Student: The target is a death-on-curing family protein from the Terrabacteria group. Its site is mostly helical, with a stretch of strand and nearby loops. The binder is a nanobody, and both chains are numbered sequentially, without an antibody scheme.

Target: MEFPTLSDVLSIHRLIVAETGGQSGLRDQGLLESALKAAENRHYYEEADVIACAATYAYHLCMAHAFIDGNKRVAAAVSETFLLINGWQLRMENVALVDMFLKIADGALLRDAIEEAFRHHAVAIGG

Starting nanobody: DVQLVESGGGLVQPGGSLRLSCAASESLLSIFFIAWYRQGPGEQRELVAVISIIGKANYADSVKGRFTISRDNAKNMVYLLMSNLRPEDTAVYYCNRLNQSPWGQGTQVTVSS

The two are predicted to dock like this:
Amino acid sequence: MEFPTLSDVLSIHRLIVAETGGQSGLRDQGLLESALKAAENRHYYEEADVIACAATYAYHLCMAHAFIDGNKRVAAAVSETFLLINGWQLRMENVALVDMFLKIADGALLRDAIEEAFRHHAVAIGG
Amino acid sequence: DVQLVESGGGLVQPGGSLRLSCAASESLLSIFFIAWYRQGPGEQRELVAVISIIGKANYADSVKGRFTISRDNAKNMVYLLMSNLRPEDTAVYYCNRLNQSPWGQGTQVTVSS
């Protein structure tokens, strides 16, 4: 299982801010590192699969507020990148994906529900 | 709204190579994921390769080791280098933003046995 590095996530954030015109900046690197470790630790200690780890990224990155702007978009991009590099694609329309991350940010969609949604929509690459 | 245009398809013998091109109408830096899909006669469209904005790629098992996806952000181009082609690789190939409408016209690849 391949995990995105801190450098990968910072690169993704930089590209998001460049596109949206939002304010660049990392408010709290410790919160970012903790969110990234949450998914790695689930794999290491709980034998979580790719889809469970992706949901963990989505939840913790979205809720950590580690960046000044773009936290939802980083959470979406990192979770999709993680799925793709580990052999999964999400078959979801962009509108549905945006709606999901809005609900995560509002506290209306928790980690287990995110995992169920990802498991329902995830398809193996080539399948 | 980004337009993606496929090109580079053609007729090739088994074991041959082709390079497909995907031209973007605006900066690729606005596109986090670009994928190549293919659709054979009477089949569903399947993802064969994907590349992220940071250059990390993945492939369907059927093409792994034979196909290489790459992106050139300066030229707004994504490529699919296909090597050791087989008759079962015959399909219309599409580039897309991870299964998003609208789809382009695609480019036909024919590998004749």

How do they meet?

Tutor: All structures and outcomes here are computed, and none has been checked by experiment. The nanobody's CDR1 lies against target I16, E19, A77, E80, T81 and L84. CDR2 covers target D8, I12, L15, L84, I85 and I125, while CDR3 reaches target L84 and N94. Each round makes swaps in the parent sequence, meaning the best nanobody so far, and is compared with it.

Student: What does L29Q+L98S do?

Tutor: It is predicted to bind worse. Binder L29 originally grazes target L15 and E19, and binder L98 rests on target L84. The variant cannot be placed reliably, so its contacts are unknown. Trading two leucines for polar residues may cost hydrophobic contact, but either swap could be responsible.

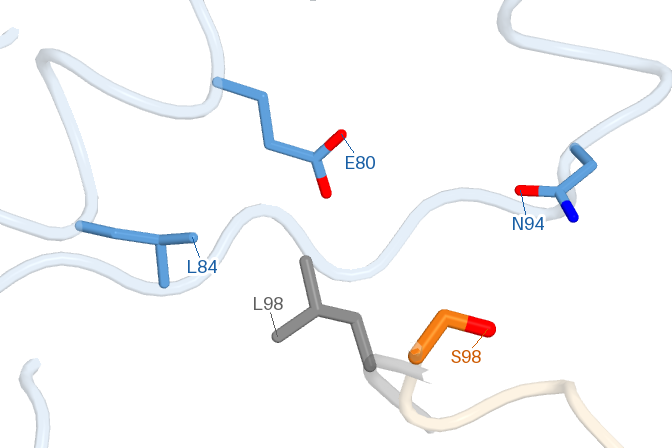
Binder L98S is shown near target E80, L84 and N94, with the old side chain gray, the new one orange and target residues blue. Only one of the repeated predictions is pictured each time, with dashes for its possible hydrogen bonds; a bond that most other predictions lack is treated as absent in the text.

Student: And Q100L?

Tutor: Computed binding goes down. In CDR3, Q100 hydrogen-bonds to target N94, which a leucine side chain cannot do. That may be the cost, though there is no dependable structure of the variant to check.

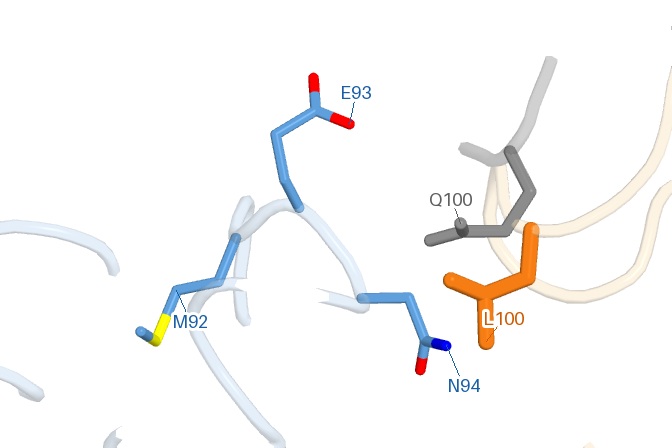
Binder Q100L is shown beside target M92, E93 and N94.

Student: What about Q100H at the same position?

Tutor: Predicted binding is about unchanged, so the parent sequence stays. Histidine only brushes target E93 and N94, without the hydrogen bond. This suggests that polarity matters more here than that particular bond.

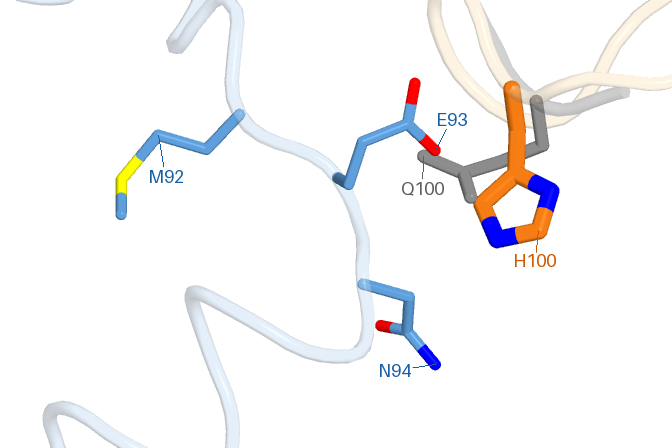
Binder Q100H appears with target M92, E93 and N94.

Student: How does I54F+L98F fare?

Tutor: It is far less likely to bind, by the model. I54 in CDR2 sits against target D8 and I12, and binder L98 against target L84. With the phenylalanines, no clear binding arrangement emerges. One or both rings may be too bulky.

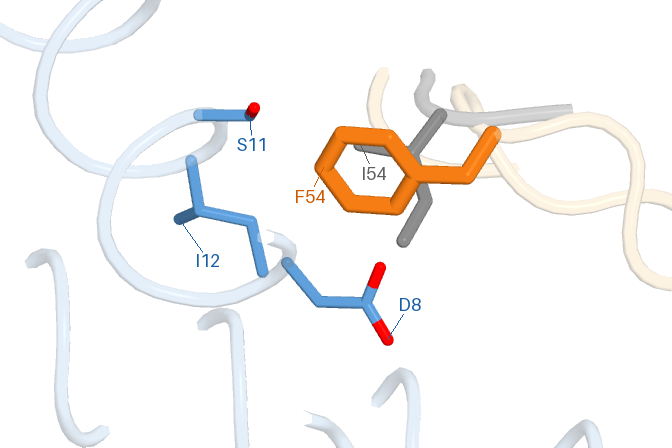
Binder I54F is drawn with target D8, S11 and I12.

Student: What happens with S30M+N58D?

Tutor: The pair is expected to hurt a great deal. S30 in CDR1 touches target E19, while N58 in CDR2 hydrogen-bonds to the backbone of target L84 and contacts target I125. Methionine adds bulk, and aspartate replaces a hydrogen-bond donor with a negative charge. Either could matter, and the variant's placement is too uncertain to tell.

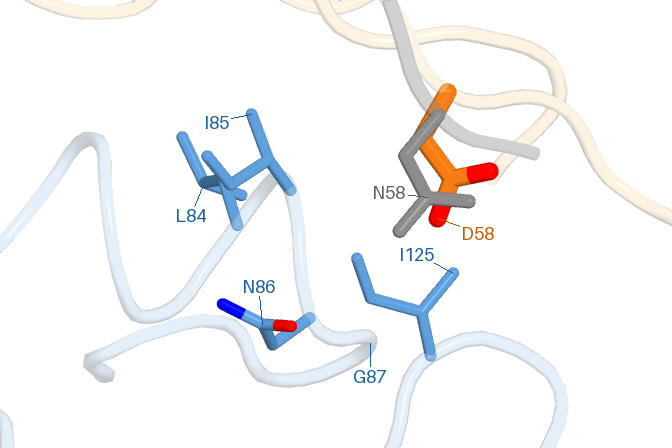
Binder N58D is shown among target L84, I85, G87 and I125.

Student: What about F33L?

Tutor: It is predicted to bind far better and becomes the parent sequence. F33 in CDR1 contacts target E80, T81 and L84, whereas leucine keeps only E80. Meanwhile, binder S27 gains a hydrogen bond to target E19, and binder L29 settles against that same glutamate. The smaller side chain may let the whole loop seat more comfortably.

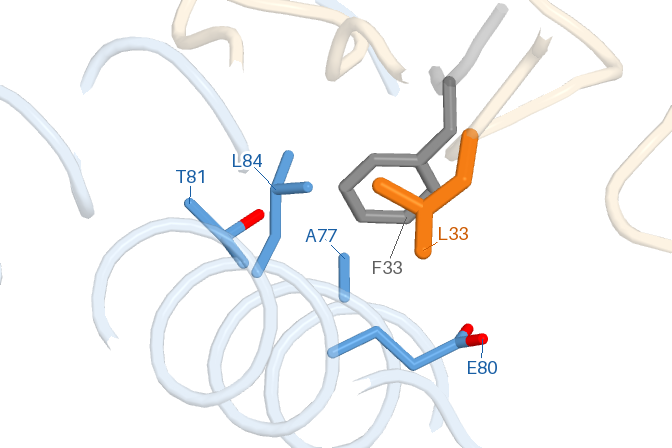
Binder F33L appears with target A77, E80, T81 and L84.

Student: With L33 in place, what does I54V do?

Tutor: Computed binding drops sharply. Binder I54 lies along target D8, S11 and I12, and the valine version finds no reliable position on the target. Valine is just one carbon smaller, so isoleucine's reach toward this helix appears to matter.

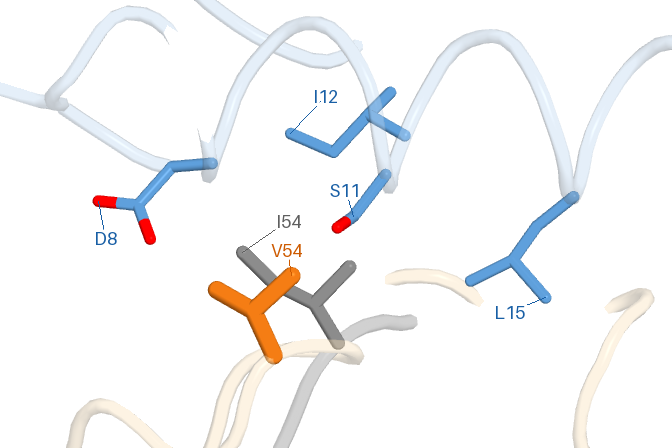
Binder I54V is shown with target D8, S11, I12 and L15.

Student: And L29S?

Tutor: By the model, it is much less likely to bind. Binder L29 contacts target L15 and E19, but serine keeps only E19. Losing the hydrophobic contact between the two leucines is a plausible cause, and a new contact from binder S52 to target T81 does not compensate.

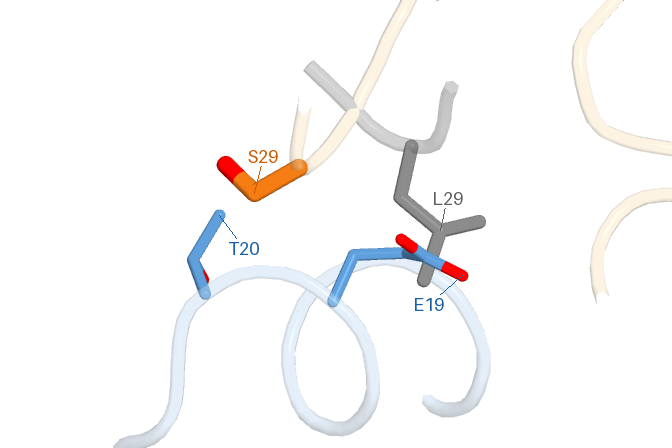
Binder L29S is shown near target E19 and T20, with the old binder laid onto the new pose.

Student: What does the round with N58S show?

Tutor: It is predicted to bind far worse. Serine still touches target L84, but loses asparagine's hydrogen bond to that backbone and its contact with target I125. It is probably too short to do both jobs, despite being polar.

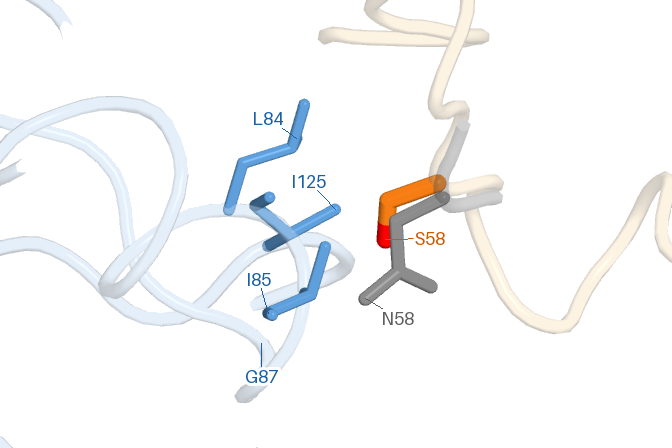
Binder N58S is drawn with target L84, I85, G87 and I125.

Student: How about L29V+Q100I?

Tutor: Together they are expected to hurt. Binder V29 retains leucine's contacts with target L15 and E19. In this parent sequence, Q100 hydrogen-bonds to the backbone of target M92 and leans on target E93, while isoleucine makes no lasting contact. That resembles Q100L, though the valine may contribute too.

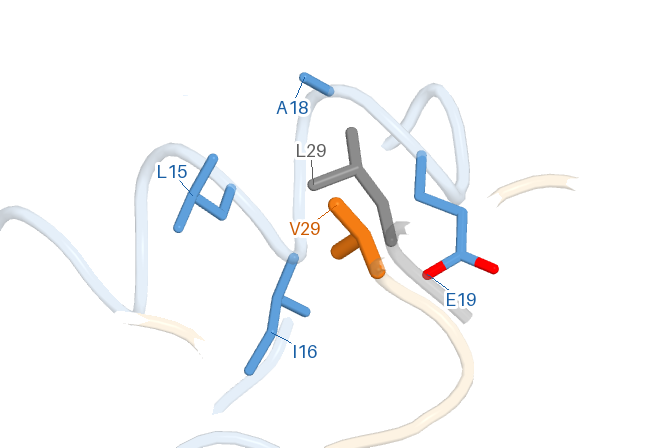
Binder L29V appears beside target L15, I16, A18 and E19.

Student: What comes of S52N+K56Y?

Tutor: Computed binding goes up, and both CDR2 swaps are carried forward. Binder S52 only skims target T81 and L84, whereas asparagine hydrogen-bonds to T81 and rests on L84. Binder Y56 replaces lysine's salt bridge to target D8 with a hydrogen bond and close contact, and still meets target I85. Binder F32 loses contact with target I16 and R73. A closer CDR2 fit may outweigh that, but neither swap can be credited alone.

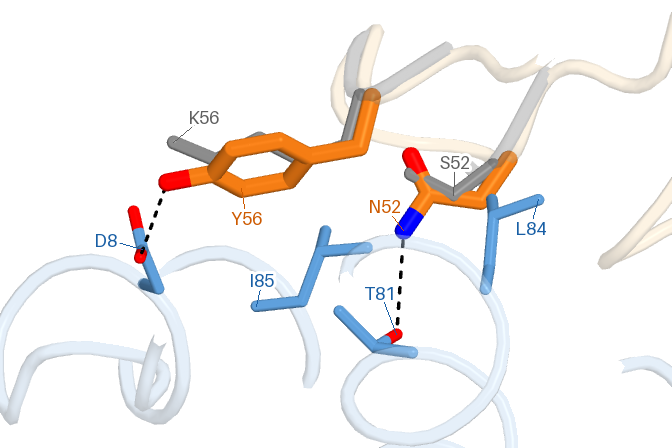
Binder S52N+K56Y is shown with target D8, T81, L84 and I85.

Student: And A57I, next door?

Tutor: It is expected to hurt badly. Binder A57 has only a glancing contact with target L84, and isoleucine has no consistent one. Binder S27 and L29 lose their interactions with target E19, although binder Q100 gains a hydrogen bond to the backbone of target M92. The added bulk may act indirectly, shifting how the nanobody sits.

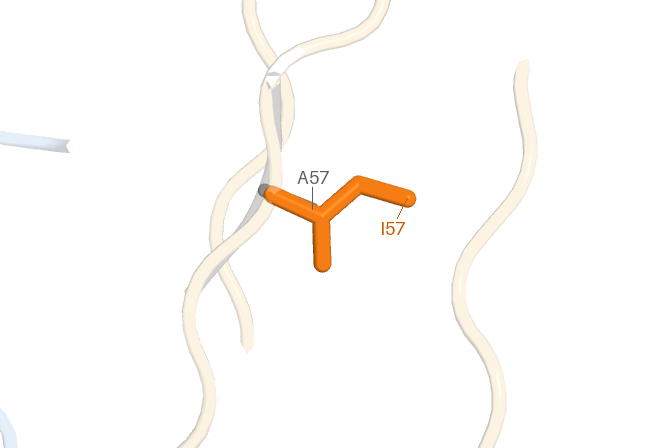
Binder A57I is shown with no target residue close enough to draw.

Student: What if position 33 goes back, with L33F?

Tutor: The reversal is predicted to bind worse, so leucine stays. Phenylalanine keeps target E80 and adds target L84, yet leucine is preferred in both backgrounds. Fit seems to matter more here than touching extra residues.

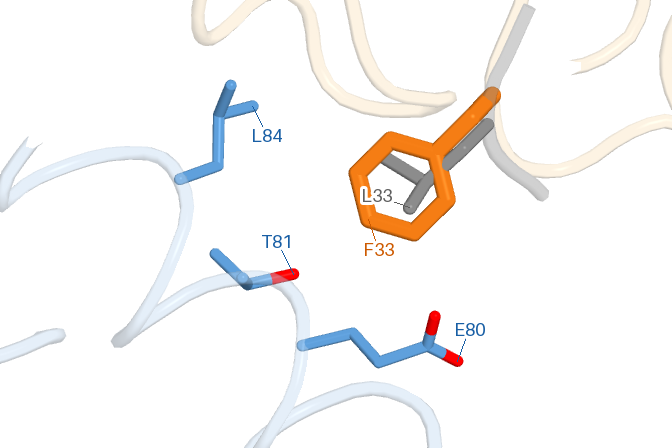
Binder L33F is drawn with target E80, T81 and L84.

Student: How does N52Y+Q100R turn out?

Tutor: Computed binding falls steeply, and no trustworthy complex emerges. Binder N52 has the hydrogen bond to target T81 and the contact with target L84, where tyrosine may not fit. Binder Q100 only brushes target M92 and N94, but arginine adds length and charge, so the cause remains open.

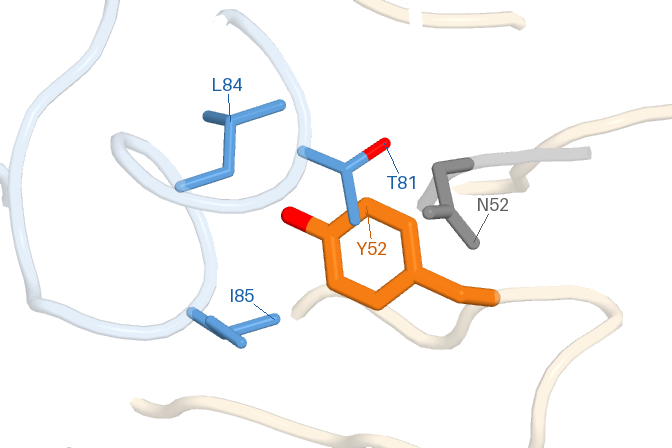
Binder N52Y appears with target T81, L84 and I85.

Student: What does S101G do?

Tutor: It is more likely to bind, by the model, and joins the parent sequence. Neither serine nor glycine at this CDR3 position keeps contact with the target, but binder N99 gains a hydrogen bond to target Q89. Glycine's backbone freedom may help the loop approach that strand.

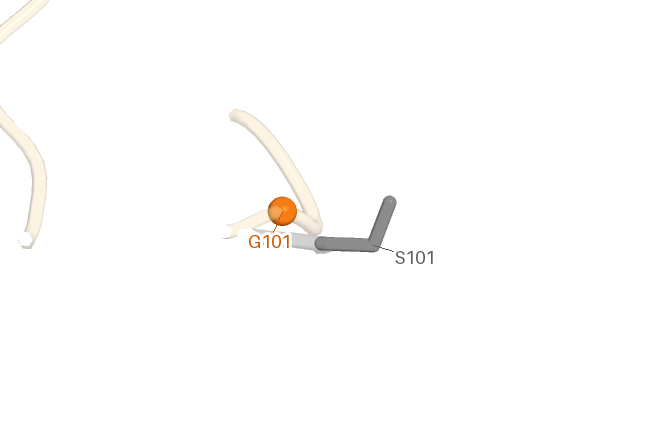
Binder S101G is shown with no target residue near enough to include.

Student: And Y59D?

Tutor: Computed binding holds about level, and the swap is not kept. Y59 in CDR2 grazes target I125 and G126, while aspartate grazes only I125. Tolerance of such different chemistry suggests a peripheral position.

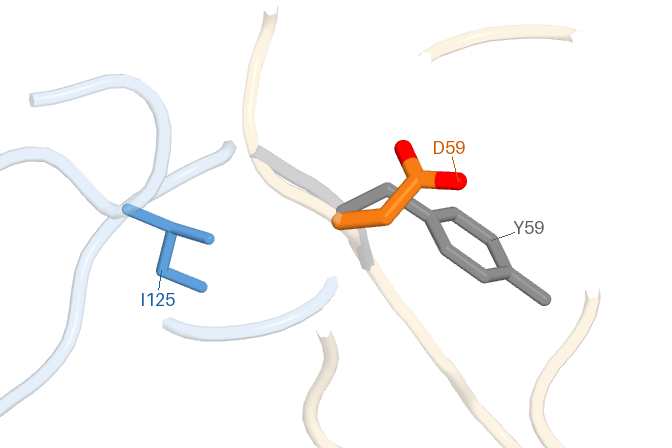
Binder Y59D is shown beside target I125.

Student: Which design comes out best overall?

Tutor: The one carrying F33L+S52N+K56Y+S101G. It is predicted to bind far better than the start, and its interface is modelled with confidence.

Final nanobody: DVQLVESGGGLVQPGGSLRLSCAASESLLSIFLIAWYRQGPGEQRELVAVINIIGYANYADSVKGRFTISRDNAKNMVYLLMSNLRPEDTAVYYCNRLNQGPWGQGTQVTVSS

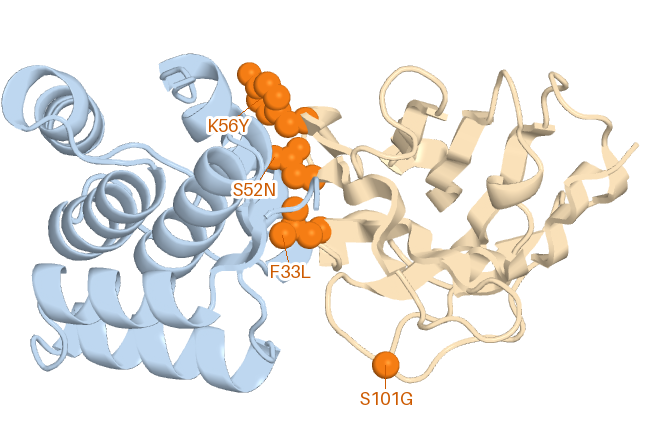
The whole final complex has the target in pale blue and the binder in pale orange, with side chains that differ from the start as orange spheres.

Student: So what does this target want from a binder?

Tutor: The predictions favor well-sized aliphatic side chains against the helices: binder L29 on target L15 and E19, binder L33 on target E80, and binder I54 along target D8, S11 and I12. Around these, they favor hydrogen-bonding side chains with enough reach: binder N58 to the backbone of target L84 and, as a pair, binder N52 and Y56 to target T81 and D8. The modelled interface also links binder S27 to target E19, and binder N99 to target Q89 and the L90 backbone, though no swap tests those positions. In CDR3, glycine is preferred at 101, and glutamine or histidine appears to suit 100.

On the binder, the predictions argue against serine at 29 or 58, valine at 54, phenylalanine at 33, isoleucine at 57 and leucine at 100. Aromatic rings at 52, 54 and 98 also deserve caution, although that evidence comes only from paired swaps.